Biochemist: Which surface of the target does the binder cover?

Structural biologist: A mostly helical face of a DM2 domain-containing protein from Limnohabitans sp. 2KL-51, with a hydrophobic patch bordered by charged side chains. All structures and outcomes here are a model's predictions, plausible but untested by experiment.

Biochemist: The target sequence is: MDGNSRLLIPSIPLSLVVGEMPLTRIEVVSKIWTYVKKHDLQDKTDRRCIISDNKLFAIFGKPKVTMFEMAGLIGKHLK

Our starting antibody Fv, numbered sequentially along each chain, is: VH: QVQLVQSGGGLVKPGGSLRLSCAASGFTFKNAFMSWIRQAPGKGLEWVSDIDLFGDSKEYADFVKGRLTISRDNVKNSMYLHMNSLRVEDTAVYYCARSNEVFDVWGQGTLVTVSA VL: EIVMTQSPGTLSLSPGETATLSCRASQMIDKDKFAWYQQRRGQAPRLLIYGASSRATDTPDRFRGSGSGTDFILTISRLEPEDFAVYYCQYLYNNRWTFGQGTKLEIK

Computed backbone of the complex, before any changes:
Amino acid sequence: MDGNSRLLIPSIPLSLVVGEMPLTRIEVVSKIWTYVKKHDLQDKTDRRCIISDNKLFAIFGKPKVTMFEMAGLIGKHLK
Amino acid sequence: QVQLVQSGGGLVKPGGSLRLSCAASGFTFKNAFMSWIRQAPGKGLEWVSDIDLFGDSKEYADFVKGRLTISRDNVKNSMYLHMNSLRVEDTAVYYCARSNEVFDVWGQGTLVTVSA
Amino acid sequence: EIVMTQSPGTLSLSPGETATLSCRASQMIDKDKFAWYQQRRGQAPRLLIYGASSRATDTPDRFRGSGSGTDFILTISRLEPEDFAVYYCQYLYNNRWTFGQGTKLEIK
């Protein structure tokens, strides 16, 4: 999982959250977490979990995702 | 190059306090989730705590709740474990780690000994 | 809650042999969240295998992970002196990290 220095191109669904500019995987994770905080998408009982809105569901494919599994789920959205 | 360097361990009496430090280099620290893992002498690995990128979403193992506090300083590229009300069973080597579905970078470990 | 049980507890072999280490989960698990770690004496653990079968950076190709469901295997071919260490399996479930108890691979 050491692709943190390579610039990758986000898919259309991912770009709606992180923008269209090439960026590293770790930058994507950071931007998604910022989006989660801004839109108050953390689970109330475990704030390390994300409750997907429509945009995040298009990326994750799941209604609920942990902060740690995010990096694995975004892999298919970066090329 | 990517590394985590730890400090702050030592010997303390039961009920005492310590602060463990973990300094990061070679990667963008503010973009990484971080964790603490411990290992009692001769025993296996135990997860202790996690912290999000911003330092406000935190979690702790049940055996340390109320006694340990995780924090981070993204300007200094450092993470801390504030340990209070220490018990003999807290004696362990404490590791900091970068966490991303796995623990892919580990510090060298810091020994905390709690003994009367 | 998931319990990860490793076997054997201790495995005694000679350099050049093949080691087979087992990790069993108490229920079906997502292999993408399963990992193996190596800990040499006096050192911090290091990631060996992630996603059950993918080698981490700097993991020699003699280390092979396999398995799914409840049963996971680490195979180490052509054992080198530096491979005699403790191995831990690990799983991430619902934001909680669980380690197996470890398998000590020691020189016969």

In the first trial, what do you predict for complex formation with VH Phe33 to Lys and VH Glu59 to Asp?

Structural biologist: It is predicted to be disfavoured. Phe33, in CDR-H1, lies against the target's Val29, Trp33, Met67, Phe68 and Met70, while Glu59, in CDR-H2, touches target Arg48. The variant has no reliable placement. Burying a charge in that patch could be costly, but the mutations aren't separated.

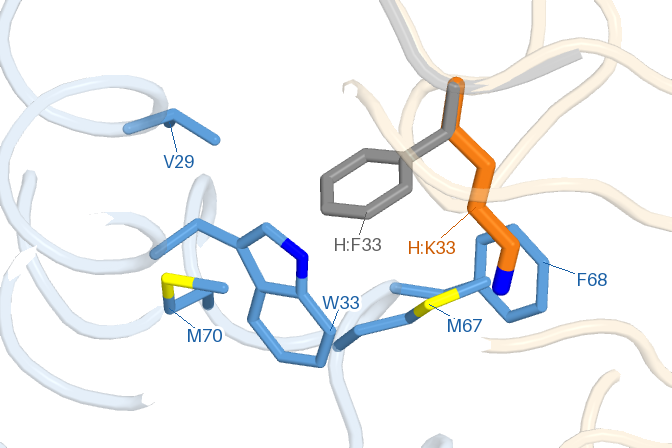
VH Phe33 to Lys, laid onto the earlier pose near target Val29, Trp33, Met67, Phe68 and Met70, with the old side chain gray, the new orange and target residues blue. Each close-up shows one of several predicted models, with close polar atoms joined by dashes; some don't hold up in repeat predictions, and the text doesn't count them.

Biochemist: Does VH Ser57 to Glu leave binding intact?

Structural biologist: Yes, and it is predicted to improve it. This CDR-H2 serine hydrogen-bonds to target Lys37 and Gln42 and touches Arg47. Glutamate keeps the Gln42 and Arg47 contacts, forms a salt bridge with Lys37 and reaches Arg48. An unfavourable approach of VH Glu59 to target Asp46 also disappears. A longer, acidic side chain seems to suit this basic rim, and the variant becomes the running best.

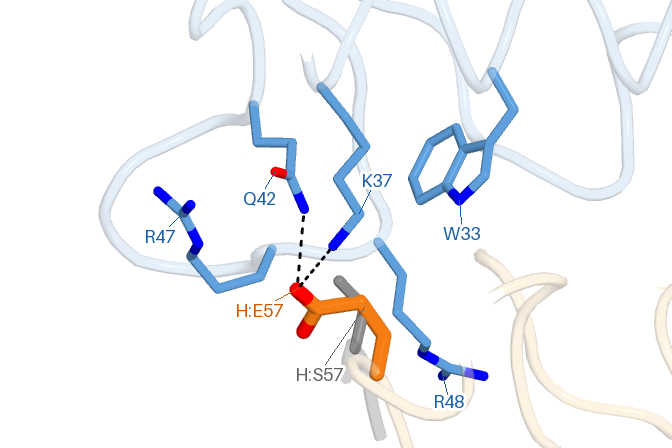
VH Ser57 to Glu, with target Lys37, Gln42, Arg47 and Arg48.

Biochemist: Would VH Phe33 to Leu compromise the hold on the target?

Structural biologist: Yes, it is predicted to. Leucine still meets target Met67 and Phe68 but loses Val29, Trp33 and Met70. VH Asp52 also loses its contacts with target Trp33 and Met67. Leucine is hydrophobic, but apparently too small to span the patch.

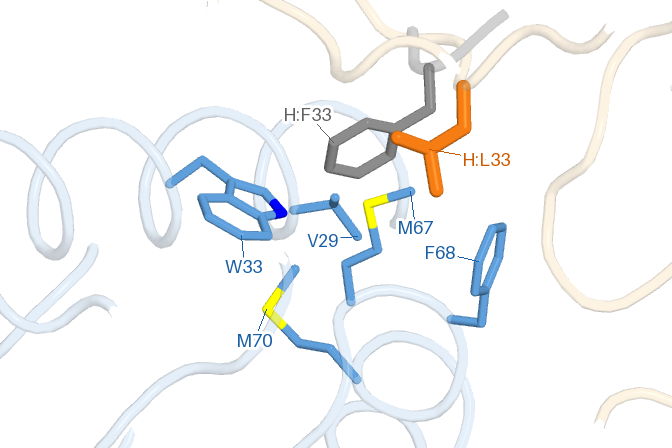
VH Phe33 to Leu, with target Val29, Trp33, Met67, Phe68 and Met70.

Biochemist: What happens to binding with VL Trp97 to Phe?

Structural biologist: It is predicted to stay level. Either ring at this CDR-L3 position rests against target Phe68, so the smaller one seems sufficient, although VH Glu101 loses a hydrogen bond to the backbone of target Gly72. The running best keeps tryptophan.

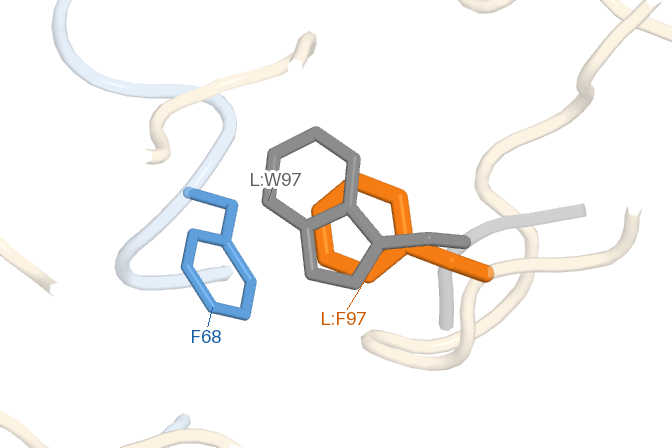
VL Trp97 to Phe, with target Phe68.

Biochemist: And your prediction for complex formation with VL Asp32 to Glu?

Structural biologist: It should be unaffected. Neither acid makes a lasting target contact from this CDR-L1 position, so the extra methylene probably has little to act on. Aspartate stays.

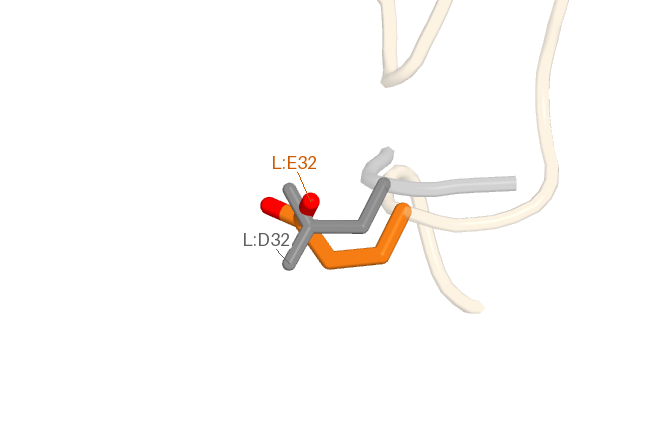
VL Asp32 to Glu, with no target residue near enough to draw.

Biochemist: Does binding survive VH Phe33 to Ile intact?

Structural biologist: No, it is predicted to suffer. The ring's contacts across the hydrophobic patch give way to a complex the model cannot place with confidence. As with leucine, I infer that a branched aliphatic side chain substitutes poorly for a broad, flat ring.

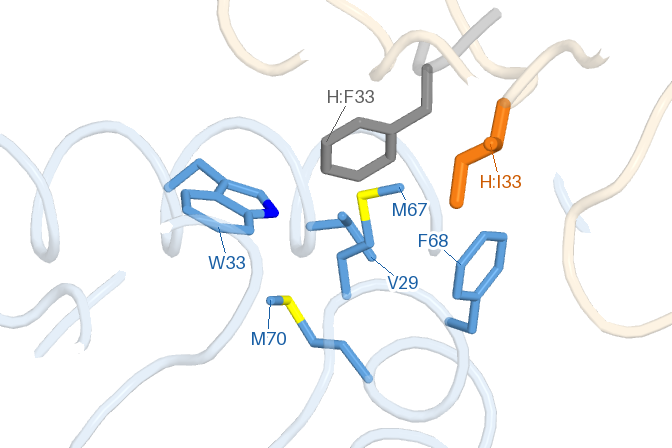
VH Phe33 to Ile, with target Val29, Trp33, Met67, Phe68 and Met70.

Biochemist: Is VL Leu92 to Met likely to compromise the hold?

Structural biologist: Unlikely; the predicted hold stays about the same. Both side chains lean on target Phe68 from CDR-L3, suggesting that this spot tolerates some variation in hydrophobic shape. Leucine is retained.

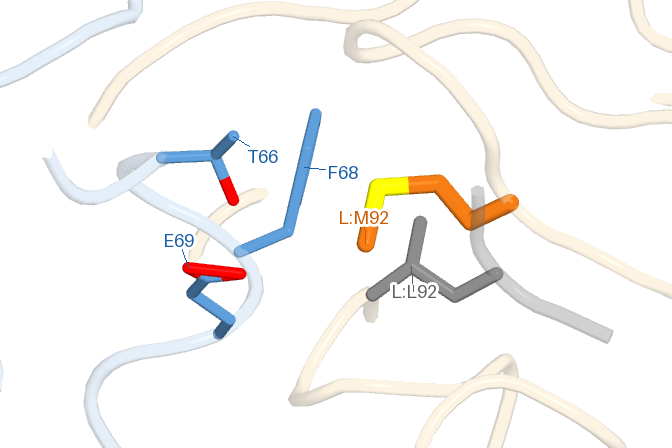
VL Leu92 to Met, with target Thr66, Phe68 and Glu69.

Biochemist: What happens when the binder carries VH Leu53 to His and VH Phe54 to Ile?

Structural biologist: Predicted binding deteriorates sharply. These CDR-H2 residues cover a target helix, Leu53 at Ser30 and Trp33, and Phe54 at Trp33, Thr34 and Lys37. No dependable pose emerges for the variant. Added polarity or the lost ring might spoil that cover, but I can't apportion the effect.

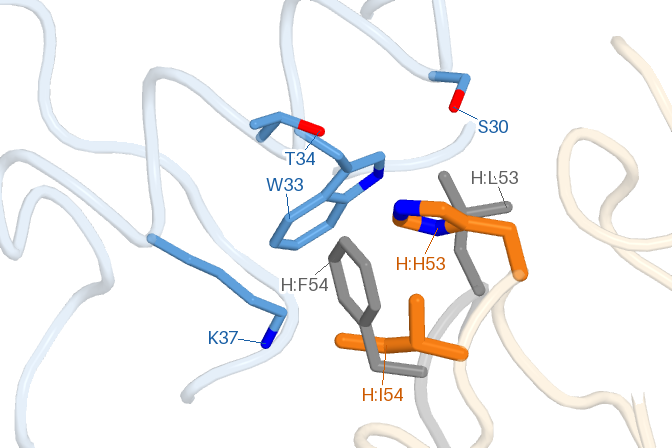
VH Leu53 to His and Phe54 to Ile, with target Ser30, Trp33, Thr34 and Lys37.

Biochemist: Predict the effect of VH Arg98 to Glu with VH Ser99 to Lys.

Structural biologist: Complex formation is predicted to be disfavoured, with the binder's position left uncertain. In CDR-H3, Arg98 only grazes target Met1, Asn4 and Ile26, and Ser99 grazes Phe68. Such light contacts don't explain the loss, though changing two charges might disturb the loop.

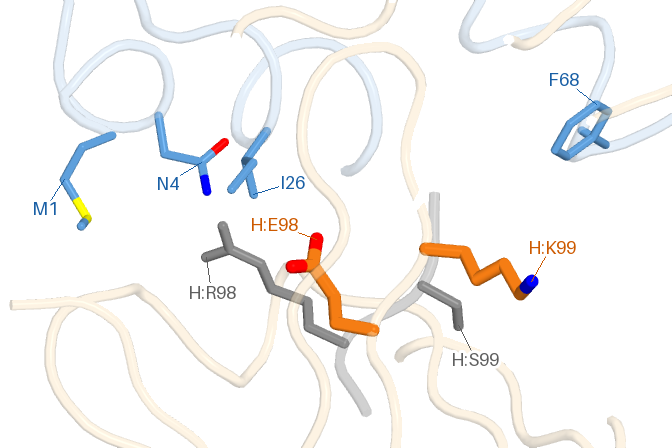
VH Arg98 to Glu and Ser99 to Lys, with target Met1, Asn4, Ile26 and Phe68.

Biochemist: Does VL Asn95 to Tyr leave binding intact?

Structural biologist: No, the model predicts severe impairment. This CDR-L3 asparagine hydrogen-bonds with target Arg48, using both its own backbone and the target's, and nestles against Thr66 and Phe68. Tyrosine yields no convincing pose, perhaps because its ring is too bulky for that close polar fit.

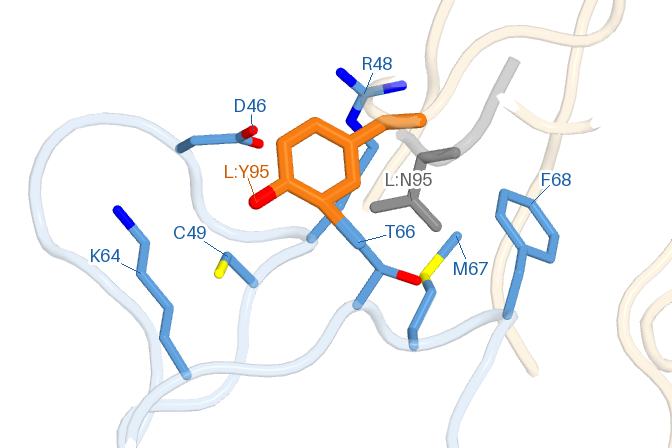
VL Asn95 to Tyr, with target Arg48, Thr66, Met67 and Phe68.

Biochemist: Would VH Glu101 to Asp together with VL Lys33 to Arg weaken the hold?

Structural biologist: Unlikely; it is predicted to tighten greatly, making this the running best. In CDR-H3, Glu101 touches target Glu69 and hydrogen-bonds to the Gly72 backbone, whereas aspartate simply rests against Gly72. In CDR-L1, Lys33 forms a salt bridge with target Glu69 but sits near the like-charged Lys62; arginine just brushes Glu69, Gly72 and Leu73.

Elsewhere, VL Asn95 gains hydrogen bonds to the backbone of target Met67 and Phe68, VH Ala32 meets target Ile26, and VH Asp52 loses touch with target Met67. Less repulsion and better seating may outweigh the lost bonds, but neither mutation can be credited alone.

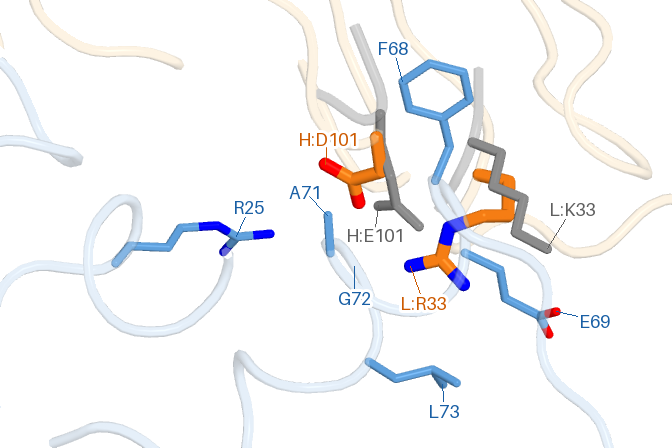
VH Glu101 to Asp and VL Lys33 to Arg, with target Phe68, Glu69, Gly72 and Leu73.

Biochemist: How does binding respond to VH Phe33 to Tyr?

Structural biologist: It is predicted to deteriorate greatly. Tyrosine keeps target Val29, Met67 and Phe68 and hydrogen-bonds to Trp33 and the Met67 backbone, but loses Met70. Despite small gains elsewhere, VH Asp52 loses its hydrogen bond to target Trp33 and its salt bridge with Lys37. The hydroxyl seems to disrupt more than it adds.

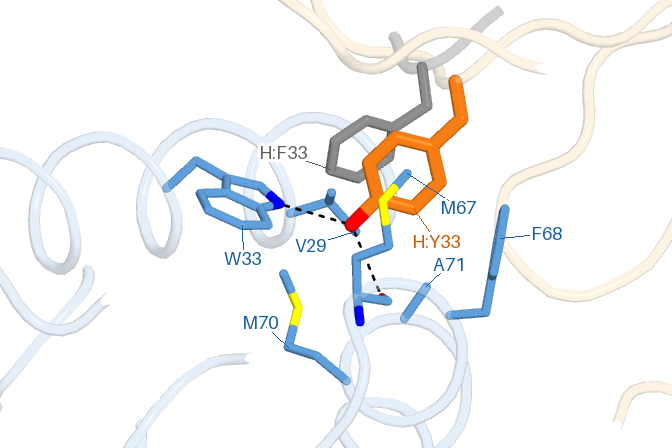
VH Phe33 to Tyr, with target Val29, Trp33, Met67, Phe68 and Met70.

Biochemist: What do you expect for complex formation with VH Asp50 to His?

Structural biologist: It is predicted to be strongly disfavoured. This CDR-H2 aspartate forms a salt bridge with target Arg48 and touches Phe68; histidine makes no stable contact. The binder shifts, parting VH Asn31 and Ala32 from target Ile26, and VH Phe33 from target Phe68. Lost charge or added bulk could be responsible.

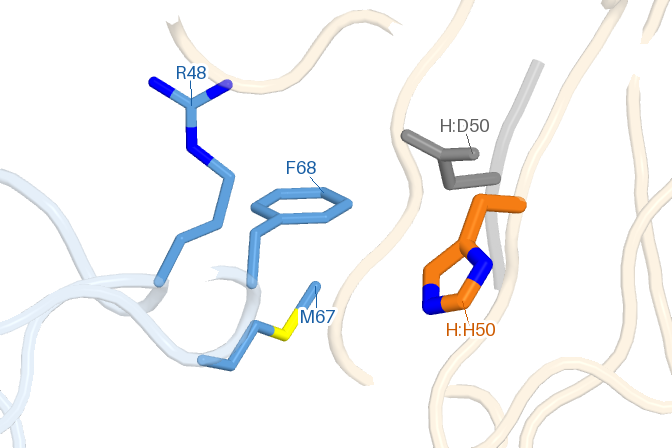
VH Asp50 to His, with target Arg48, Met67 and Phe68.

Biochemist: Is binding left intact by VH Asn100 to Leu?

Structural biologist: Yes, and the prediction is that it improves. The CDR-H3 asparagine only skims target Asn4, Phe68 and Ala71, while leucine settles against Arg25 and Ala71. It probably buries more nonpolar surface, arginine's aliphatic stem included. Although VH Ala32 loses target Ile26, this becomes the running best.

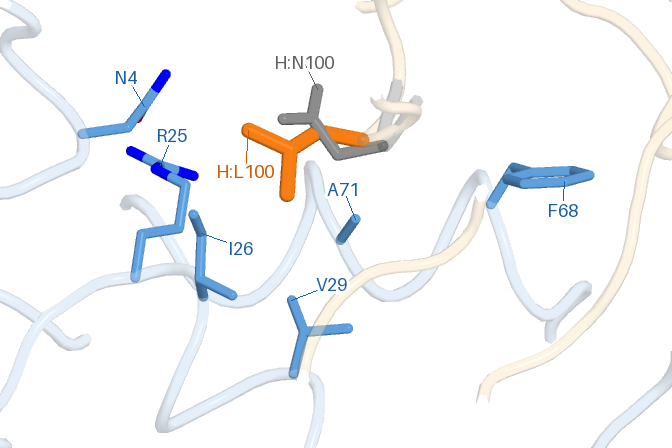
VH Asn100 to Leu, with target Asn4, Arg25, Phe68 and Ala71.

Biochemist: Would VH Ser99 to Asn compromise the hold?

Structural biologist: Yes, according to the model. Both residues touch target Phe68, but neighbouring VH Leu100 trades target Ala71 for Ile26. Room may be limited here, which would also fit the earlier lysine variant, though that carried another mutation.

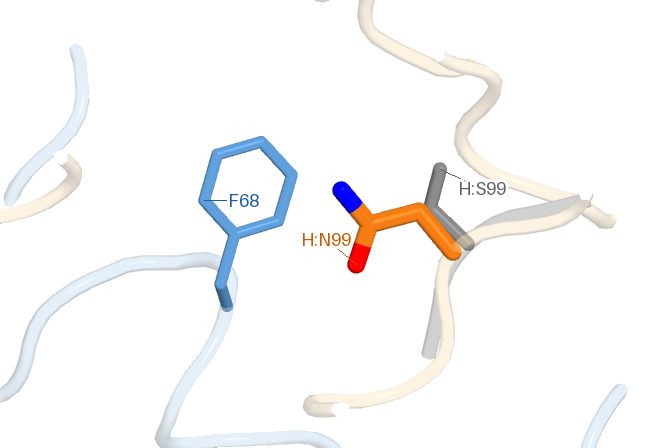
VH Ser99 to Asn, with target Phe68.

Biochemist: What happens to binding with VH Asp50 to Ser?

Structural biologist: It is predicted to fall steeply. Serine still touches target Phe68, but the salt bridge to Arg48 is gone, and VL Asn95 loses packing and a backbone hydrogen bond with that arginine. New contacts from VH Glu57 and Asp101 evidently don't compensate. Since small serine and larger histidine both fare badly, the negative charge is probably what matters.

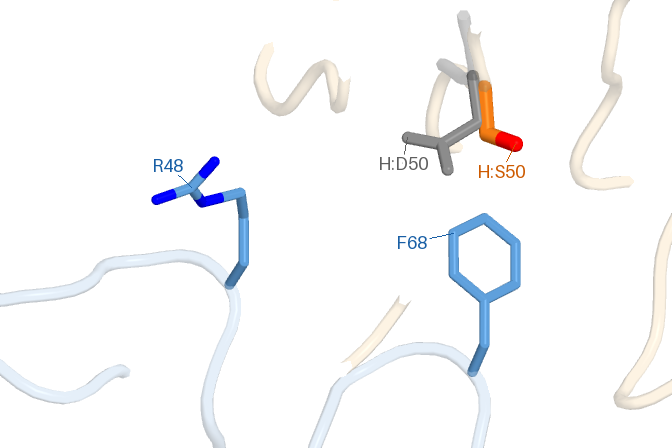
VH Asp50 to Ser, with target Arg48 and Phe68.

Biochemist: Which design is best overall?

Structural biologist: The one carrying VH Ser57 to Glu, Asn100 to Leu and Glu101 to Asp, plus VL Lys33 to Arg. It has a confidently modelled interface and is predicted to bind far better than the start.

Its sequence is: VH: QVQLVQSGGGLVKPGGSLRLSCAASGFTFKNAFMSWIRQAPGKGLEWVSDIDLFGDEKEYADFVKGRLTISRDNVKNSMYLHMNSLRVEDTAVYYCARSLDVFDVWGQGTLVTVSA VL: EIVMTQSPGTLSLSPGETATLSCRASQMIDKDRFAWYQQRRGQAPRLLIYGASSRATDTPDRFRGSGSGTDFILTISRLEPEDFAVYYCQYLYNNRWTFGQGTKLEIK

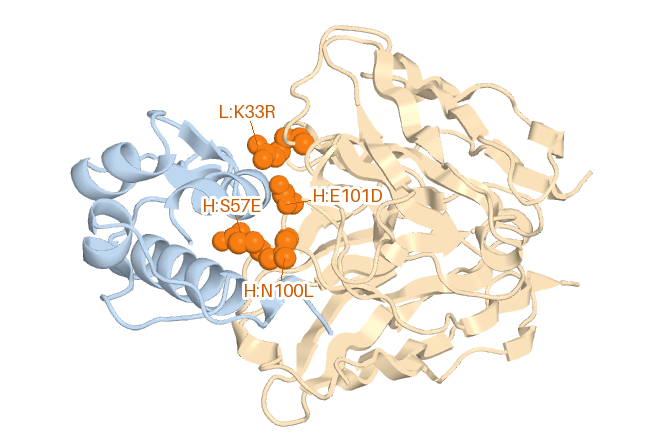
The whole final complex, with the target pale blue, the binder pale orange and side chains that differ from the start as orange spheres.

Biochemist: So what does this target want from a binder?

Structural biologist: The predictions favour hydrophobic cover flanked by acids. VH Phe33 spans the patch around target Trp33 and Phe68, with VH Leu53 and Phe54 covering the adjoining helix surface and VH Leu100 reaching target Arg25 and Ala71. VL positions 92 and 97 accept similar hydrophobic replacements beside target Phe68.

On the basic rim, the model favours VH Asp50 for target Arg48, and VH Asp52, Asp56 and Glu57 for target Lys37. It also prefers a compact hydrogen-bonding residue at VL 95, a small one at VH 99, and VH Asp101 and VL Arg33 taken together. The predictions argue against shrinking or hydroxylating VH Phe33, removing the charge of VH Asp50, or adding bulk at VL 95 or VH 99.